# Nanobody design against a DUF971 domain-containing protein

The target is a DUF971 domain-containing protein from Hyphomicrobiales.

Target sequence: MTPLQLTLKPERRTLAITWDGGDISLIPASVLRRRSRDAEVLRASLDGRDENFDNVQVADIEPIGSYGIRLVFSDGHDRGIYPWQYLREIADSLA

Starting nanobody (numbered sequentially, not by an antibody scheme): QVQLVESGGGLVQAGGSLRLSCTASGYKFRIDVMAWYRQAPGKERELVAAIASDGSTKYADSVKGRFTISRDNTKNTVSLQMDSLKPEDTAVYYCNAIARENRIGLRLDFWGQGTQVTVSS

The predicted pose of the binder on its target:
């Protein structure tokens, strides 16, 4: 499953994904930040730390090859890689 | 990293002029279309003007003949010259850029934070 378009609204607090086939996913930046597959995020989860990302924004999007994106967040986190299937899993988990 | 920075907003008397500018910084993407939208309090956001990389333009009917959009492709800067301003032009003006990742056909739709334009009577 491949997106046709990614949209960052002016507040940059929601990533809108238009998928091939026409459906649209809206994923809050806080959810994307919390679910980043980065070692520091994993370490915090294992230590039982629940960090507050309510005010985080998506600062930038970088396509990675043909299969995903890297997101840069307003808190300086820039190591999260999101394959298209993972973005779909995140979006589906919000339903 | 593409970031959109608007400038040029402010307060102006009816009949006056303002020039808005927006620069898209970042060179990982080719910017296909740059546009200005506006939103007045209690109203939906509306397209004001758009310009493609080939110079093709589109304007809202309400601004034709008064506003001119222009683009510097070497700096990825879009400008909106607003002449003969009216109080109904009062709004937050948003810069919009549509980029394309050519390898996978992906469109990236970016918005600026907006700049206030206030036209007093």
């Amino acid at each position: 499953m491949t997106p046709l378009q990614l949209t960052l609204k002016p507040e940059r607090r929601t990533l809108a994904i238009t998928w091939d086939g026409g459906d649209i996913s809206l994923i809050p930046a806080s959810v994307l930040r919390r679910r980043s597959r980065d070692a520091e995020v994993l370490r915090a989860s294992l230590d039982g730390r629940d960090e507050n990302f309510d005010n985080v924004q998506v600062a930038d999007i970088e396509p990675i090859g043909s299969y995903g994106i890297r997101l840069v967040f307003s808190d300086g986190h820039d190591r999260g890689i999101y394959p298209w299937q993972y973005l779909r899993e995140i979006a589906d988990s919000l339903a | 990293q593409v970031q959109l920075v608007e400038s040029g907003g402010g307060l102006v008397q009816a009949g006056g002029s303002l020039r808005l500018s927006c620069t898209a910084s970042g060179y990982k993407f080719r910017i296909d279309v740059m546009a200005w939208y506006r939103q007045a309090p209690g109203k939906e956001r509306e397209l004001v003007a758009a310009i493609a990389s080939d110079g093709s333009t589109k304007y809202a009917d309400s601004v034709k003949g008064r506003f001119t959009i222009s683009r510097d492709n070497t700096k990825n800067t879009v400008s909106l010259q607003m002449d003969s301003l009216k109080p109904e032009d009062t709004a937050v003006y948003y810069c919009n850029a549509i980029a394309r990742e050519n390898r996978i056909g992906l469109r990236l739709d970016f918005w600026g934070q907006g700049t206030q334009v206030t036209v007093s009577s």

Every structure and binding outcome described here is a computational prediction, not a measurement.

Trial 1. Given Ile104→Phe + Asp109→Tyr + Phe110→Trp in CDR3, the model expects weaker binding than for the starting design, which remains the incumbent. Originally, Ile104 rests on target Ser66 and Phe110 on target Leu8. Asp109 lies against target Gln5 and Thr7, hydrogen bonds to Thr7, and pairs its backbone with target Leu6 and Leu8. The variant has no reliable pose. The larger rings may crowd this stretch, but no single swap can be blamed.

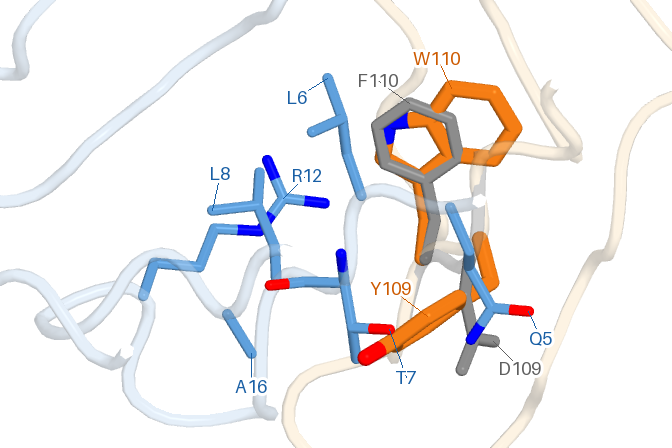
Asp109→Tyr and Phe110→Trp, laid onto the earlier design's pose near target Gln5 to Leu8, with old side chains gray, new ones orange and target residues blue. In every panel, a dashed line is a polar contact in that particular model; the text follows the consensus of the predictions, so the two can differ.

Trial 2. Predicted consequence of Phe29→Lys + Phe110→Glu: weakened binding. In the incumbent, Phe29 of CDR1 sits against target Pro63 and Phe110 against target Leu8. Both rings give way to charged side chains, and the model cannot place the variant with confidence. Lost nonpolar contact is a plausible cause, though the swaps are not tested apart.

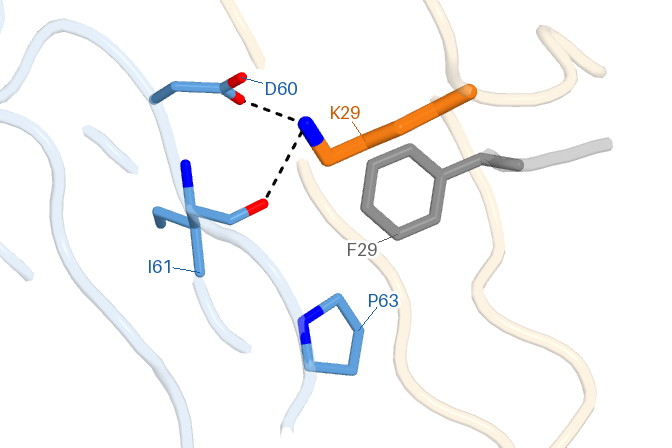
Phe29→Lys, shown with target Asp60, Ile61 and Pro63.

Trial 3. Leu108→Pro in CDR3, compared with the incumbent, produces looser predicted binding. Leu108 nestles against target Leu6 and Pro63, and its neighbors on both sides bond to the target's backbone. No dependable pose emerges with proline, which probably reaches less of the hydrophobic surface and may distort the paired backbone.

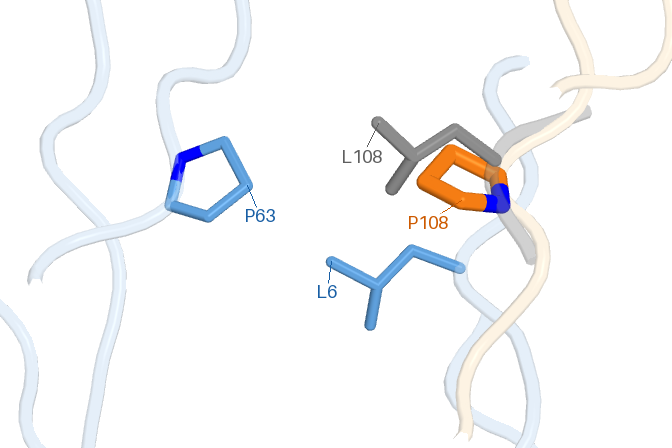
Leu108→Pro, laid onto the earlier design's pose beside target Leu6 and Pro63.

Trial 4. Given Arg107→His + Phe110→Tyr, the model expects diminished binding. The incumbent's Arg107, in CDR3, pairs its backbone with target Leu4 and Leu6, and both lies along and hydrogen bonds to target Gln5. Tyrosine adds a hydroxyl to the ring that meets target Leu8. The variant's placement is uncertain, and either swap could be responsible.

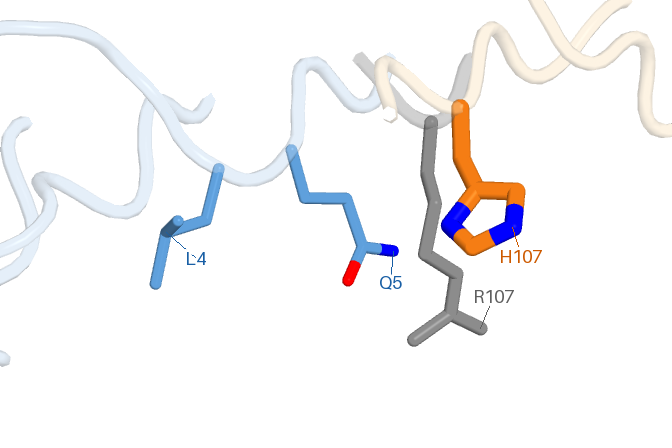
Arg107→His, shown with target Leu4 and Gln5.

Trial 5. Consequence of Arg107→His alone: weakened binding in the prediction. Again there is no trustworthy pose, so this swap is harmful even with binder Phe110 intact. Histidine can make the same backbone bonds in principle, which suggests that arginine's long, flexible side chain matters beside target Gln5.

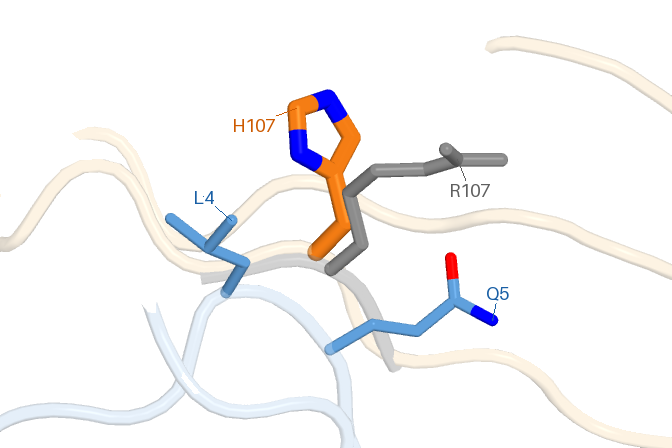
Arg107→His on its own, beside target Leu4 and Gln5.

Trial 6. Phe29→Arg + Asp109→Gln produces much tighter predicted binding, and the variant becomes the incumbent. Where Phe29 lay on target Pro63, Arg29 forms a salt bridge with target Asp60 and a hydrogen bond to the backbone of target Ile61. Gln109 keeps all of the aspartate's contacts with target Gln5 through Leu8. In the binder's framework, Trp111 gains backbone pairing with target Leu8, and Gln113 settles against target Pro10 as Tyr94 leaves it. The new salt bridge and the longer strand pairing are both likely contributors, but the credit belongs to the two swaps together.

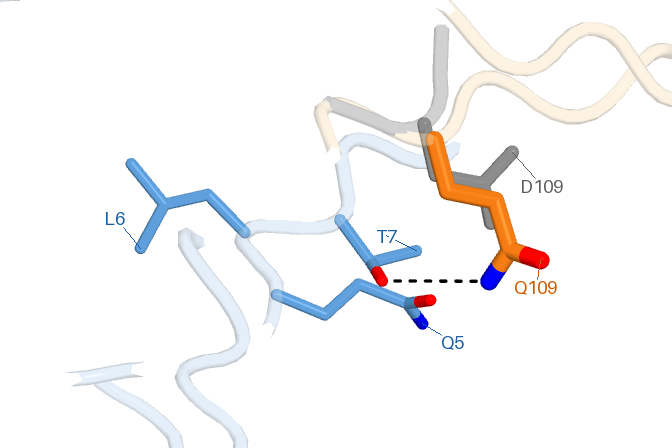
Asp109→Gln, shown with target Gln5, Leu6 and Thr7.

Trial 7. Given Ile98→Leu in CDR3, the model expects essentially unaltered binding, and the incumbent stays. Ile98 has no consistent contact with the target, and leucine only grazes target Gln5. Exchanging similar hydrophobic side chains at the margin of the interface appears to matter little.

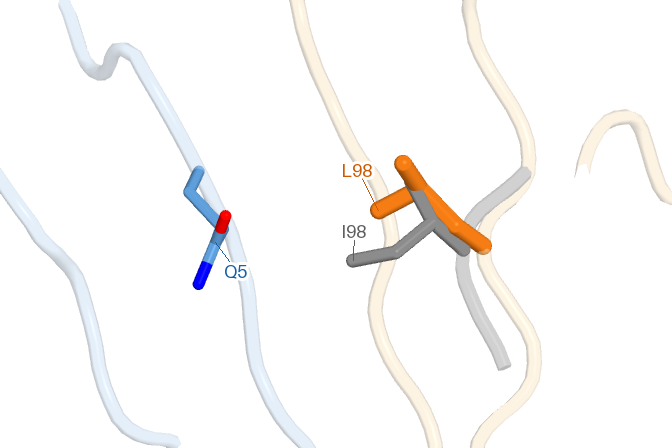
Ile98→Leu, shown with target Gln5.

Trial 8. Predicted consequence of Gly105→Asp + Arg107→Phe: greatly weakened binding. Gly105, in CDR3, only brushes target Leu4, while Arg107 engages target Leu4 through Leu6. The model finds no convincing pose for the variant. Phenylalanine cannot offer a side-chain hydrogen bond to target Gln5, and aspartate may restrict a bend that glycine allows, but their shares of the loss are unknown.

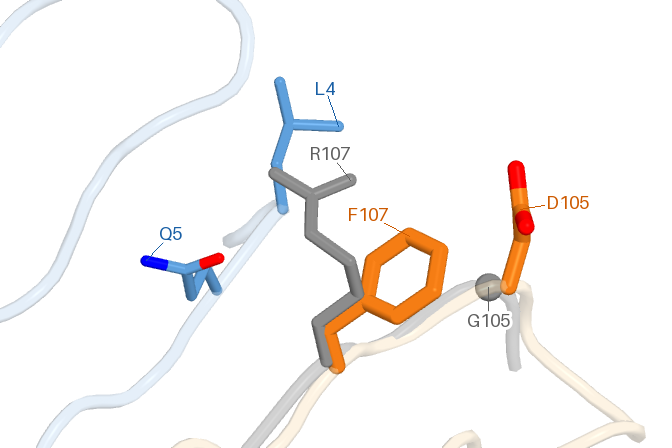
Arg107→Phe and Gly105→Asp, shown with target Leu4 and Gln5.

Trial 9. Ile98→His, set against the incumbent, produces looser predicted binding. Neither side chain keeps a steady hold on the target, so the contacts do not explain the result. Since leucine is tolerated here, an aliphatic residue may help support the binder's own loop.

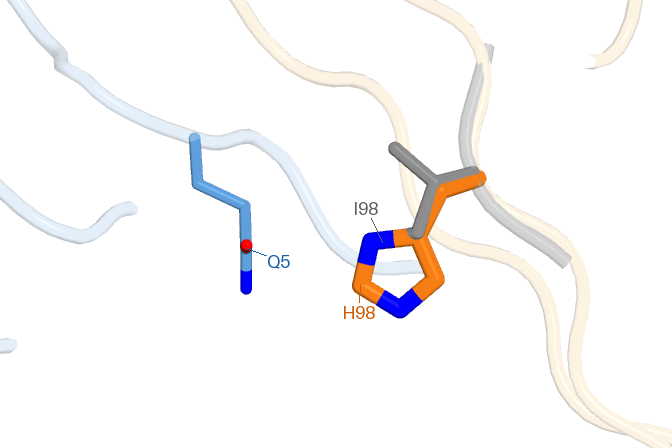
Ile98→His, shown with target Gln5.

Trial 10. Given Arg29→Gly, the model expects diminished binding. The salt bridge to target Asp60 and the hydrogen bond to the backbone of target Ile61 both disappear, and glycine supplies nothing in their place. This isolated swap supports the idea that the arginine anchors CDR1 to the target's acidic surface.

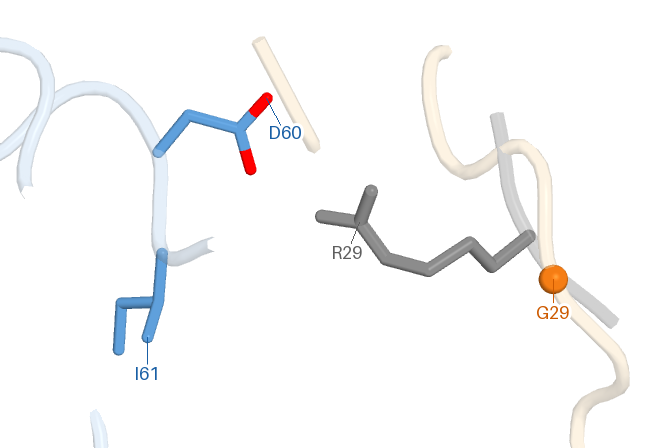
Arg29→Gly, shown with target Asp60 and Ile61.

Trial 11. Consequence of Leu108→Phe: strengthened binding in the model, making this the new incumbent. In the previous incumbent, Leu108 packs only against target Leu6. Phenylalanine keeps that contact and also reaches target Ile61 and Pro63. The larger ring seems to fill the hydrophobic space between the target's strands more completely.

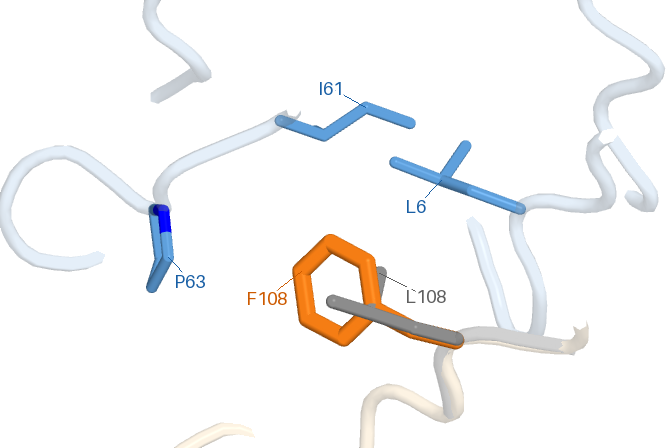
Leu108→Phe, shown with target Leu6, Ile61 and Pro63.

Trial 12. Glu101→Ile in CDR3 produces tighter predicted binding than the incumbent and is carried forward. Glu101 makes only glancing contact with target Pro63, whereas isoleucine packs against it. A nonpolar side chain likely suits the proline ring better, and it removes a negative charge close to target Glu62. Elsewhere, binder Gln1 gains packing and a hydrogen bond with target Arg12, binder Val2 comes to rest on target Asp60, and binder Phe110 loses its contact with target Leu8.

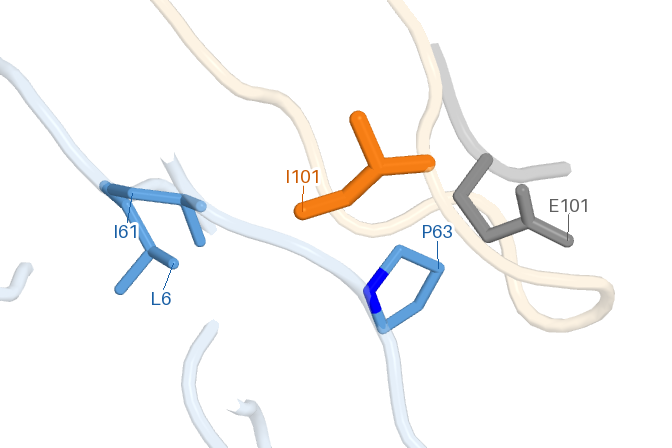
Glu101→Ile, shown with target Leu6, Ile61 and Pro63.

Trial 13. Given Phe108→Asp, the model expects sharply diminished binding. The incumbent's Phe108 now sits among target Leu6, Leu8 and Ile61, and the variant has no reliable pose. Burying a small, charged side chain among these hydrophobic residues would be costly, which fits the predicted preference for phenylalanine over leucine and for leucine over proline.

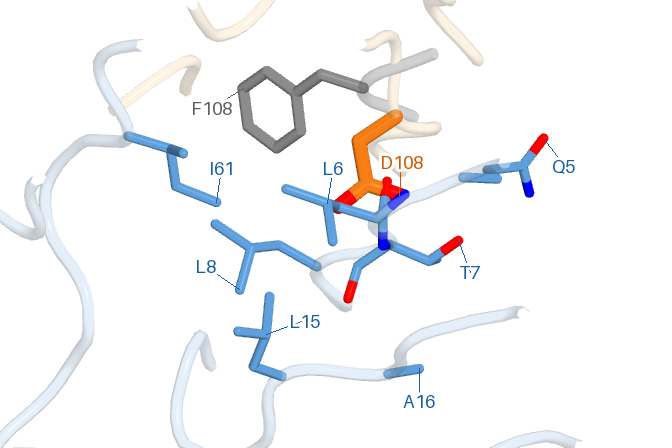
Phe108→Asp, laid onto the earlier design's pose near target Leu6, Leu8 and Ile61.

Trial 14. Predicted consequence of Arg29→Pro + Arg107→Val: greatly weakened binding. In the incumbent, Arg29 forms salt bridges with target Asp60 and Glu62 and bonds to the backbone of target Ile61, while Arg107 holds target Gln5. Neither new side chain can make such polar contacts, and the model cannot settle on a pose. Both losses probably count, although this trial does not separate them.

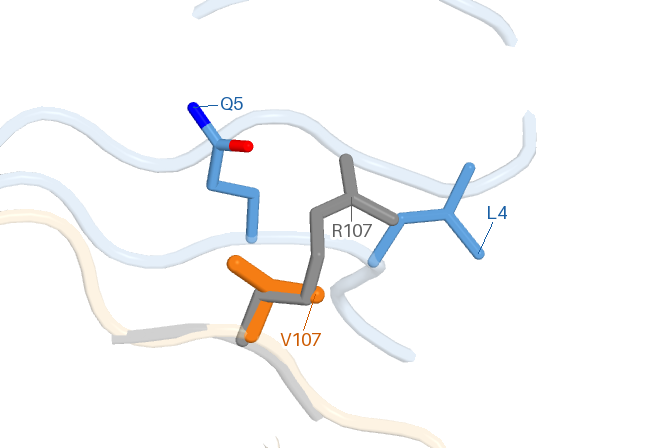
Arg107→Val, shown with target Leu4 and Gln5.

Trial 15. Asn102→Thr + Arg107→Tyr, compared with the incumbent, produces much looser predicted binding. Asn102, in CDR3, lightly touches target Pro63, Gly65, Ser66 and Trp84, and threonine has no lasting contact. Tyr107 retains the backbone pairing and still lies on target Gln5, but loses the hydrogen bond to it. Binder Phe108 shifts from target Leu8 to Pro63, binder Phe110 returns to target Leu8, and binder Gln1 loses its hydrogen bond to target Arg12. Backbone pairing alone thus seems insufficient, though the loss cannot be assigned to one swap.

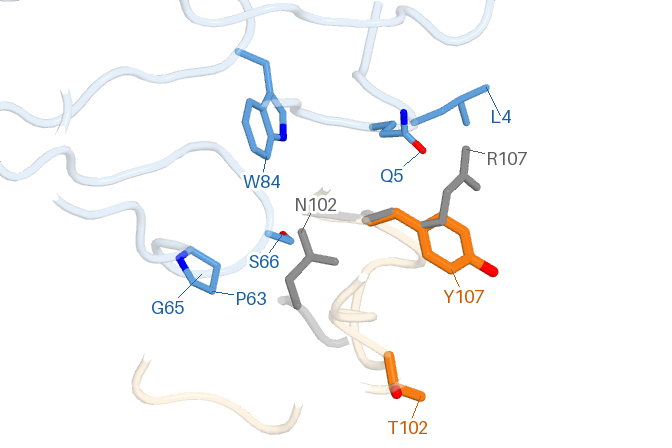
Arg107→Tyr and Asn102→Thr, shown with target Leu4, Gln5, Pro63, Gly65, Ser66 and Trp84.

Trial 16. Given Arg30→Pro + Arg100→Ile + Ile104→Gln, the model expects improved binding, and the variant becomes the incumbent. Positions 30 in CDR1 and 100 in CDR3 have no steady target contact before or after. Gln104 only skims target Ser66, where isoleucine packed, and binder Phe108 loses contact with target Leu6. The contacts do not account for the gain. A change in loop shape or stiffness is possible, but no swap is isolated.

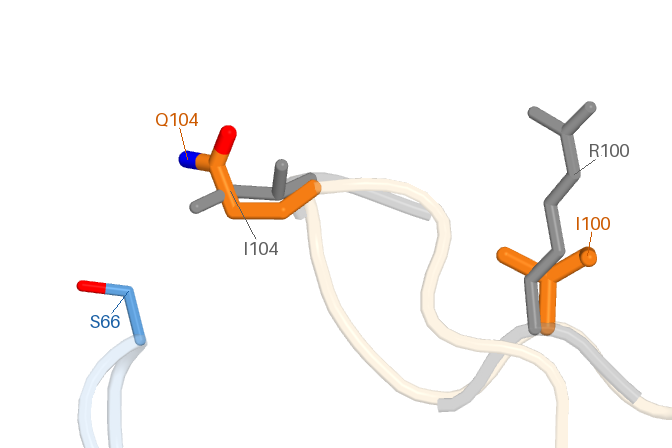
Ile104→Gln and Arg100→Ile, shown with target Ser66.

The best design overall is that of trial 16, which carries Phe29→Arg + Arg30→Pro + Arg100→Ile + Glu101→Ile + Ile104→Gln + Leu108→Phe + Asp109→Gln. Its interface is modelled with confidence, and it is predicted to bind far better than the starting nanobody.

Final sequence: QVQLVESGGGLVQAGGSLRLSCTASGYKRPIDVMAWYRQAPGKERELVAAIASDGSTKYADSVKGRFTISRDNTKNTVSLQMDSLKPEDTAVYYCNAIAIINRQGLRFQFWGQGTQVTVSS

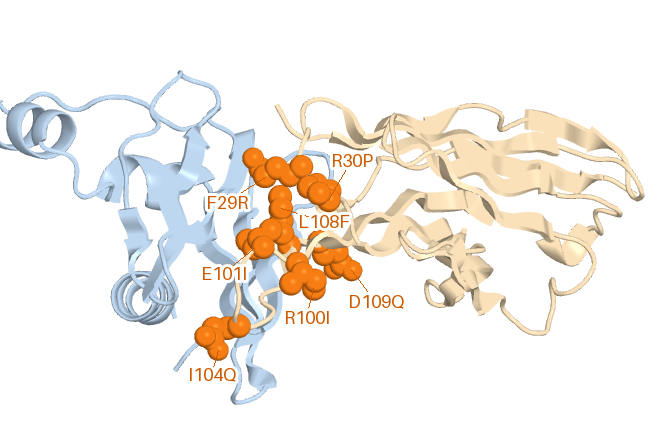
The whole final complex, with the target pale blue, the binder pale orange and the side chains that differ from the start as orange spheres.

The predictions favor a binder that lays a strand along target Leu4 to Leu8, pairing through the backbones of binder residues 107, 109 and 111. On that strand they favor arginine at 107 to hydrogen bond with target Gln5, and a large hydrophobic ring at 108 against target Leu8 and Ile61. Glutamine at 109, adopted together with Arg29, keeps a hydrogen bond to target Thr7. Binder Leu106, never varied, covers target Pro3 to Leu6 and Trp84.

Beside the strand, the predictions favor arginine at binder position 29 facing target Asp60, and a nonpolar side chain such as isoleucine at 101 on target Pro63. The framework completes the interface, with binder Gln1 and Val2 near target Arg12, Ala59 and Asp60, and binder Gln113 on target Pro10.

The swaps to avoid, on these predictions, are proline or aspartate at binder position 108, glycine at 29 and histidine at 98. Arg107 is best left in place: histidine there is unfavorable by itself, and every other replacement appears only in variants predicted to bind far more weakly.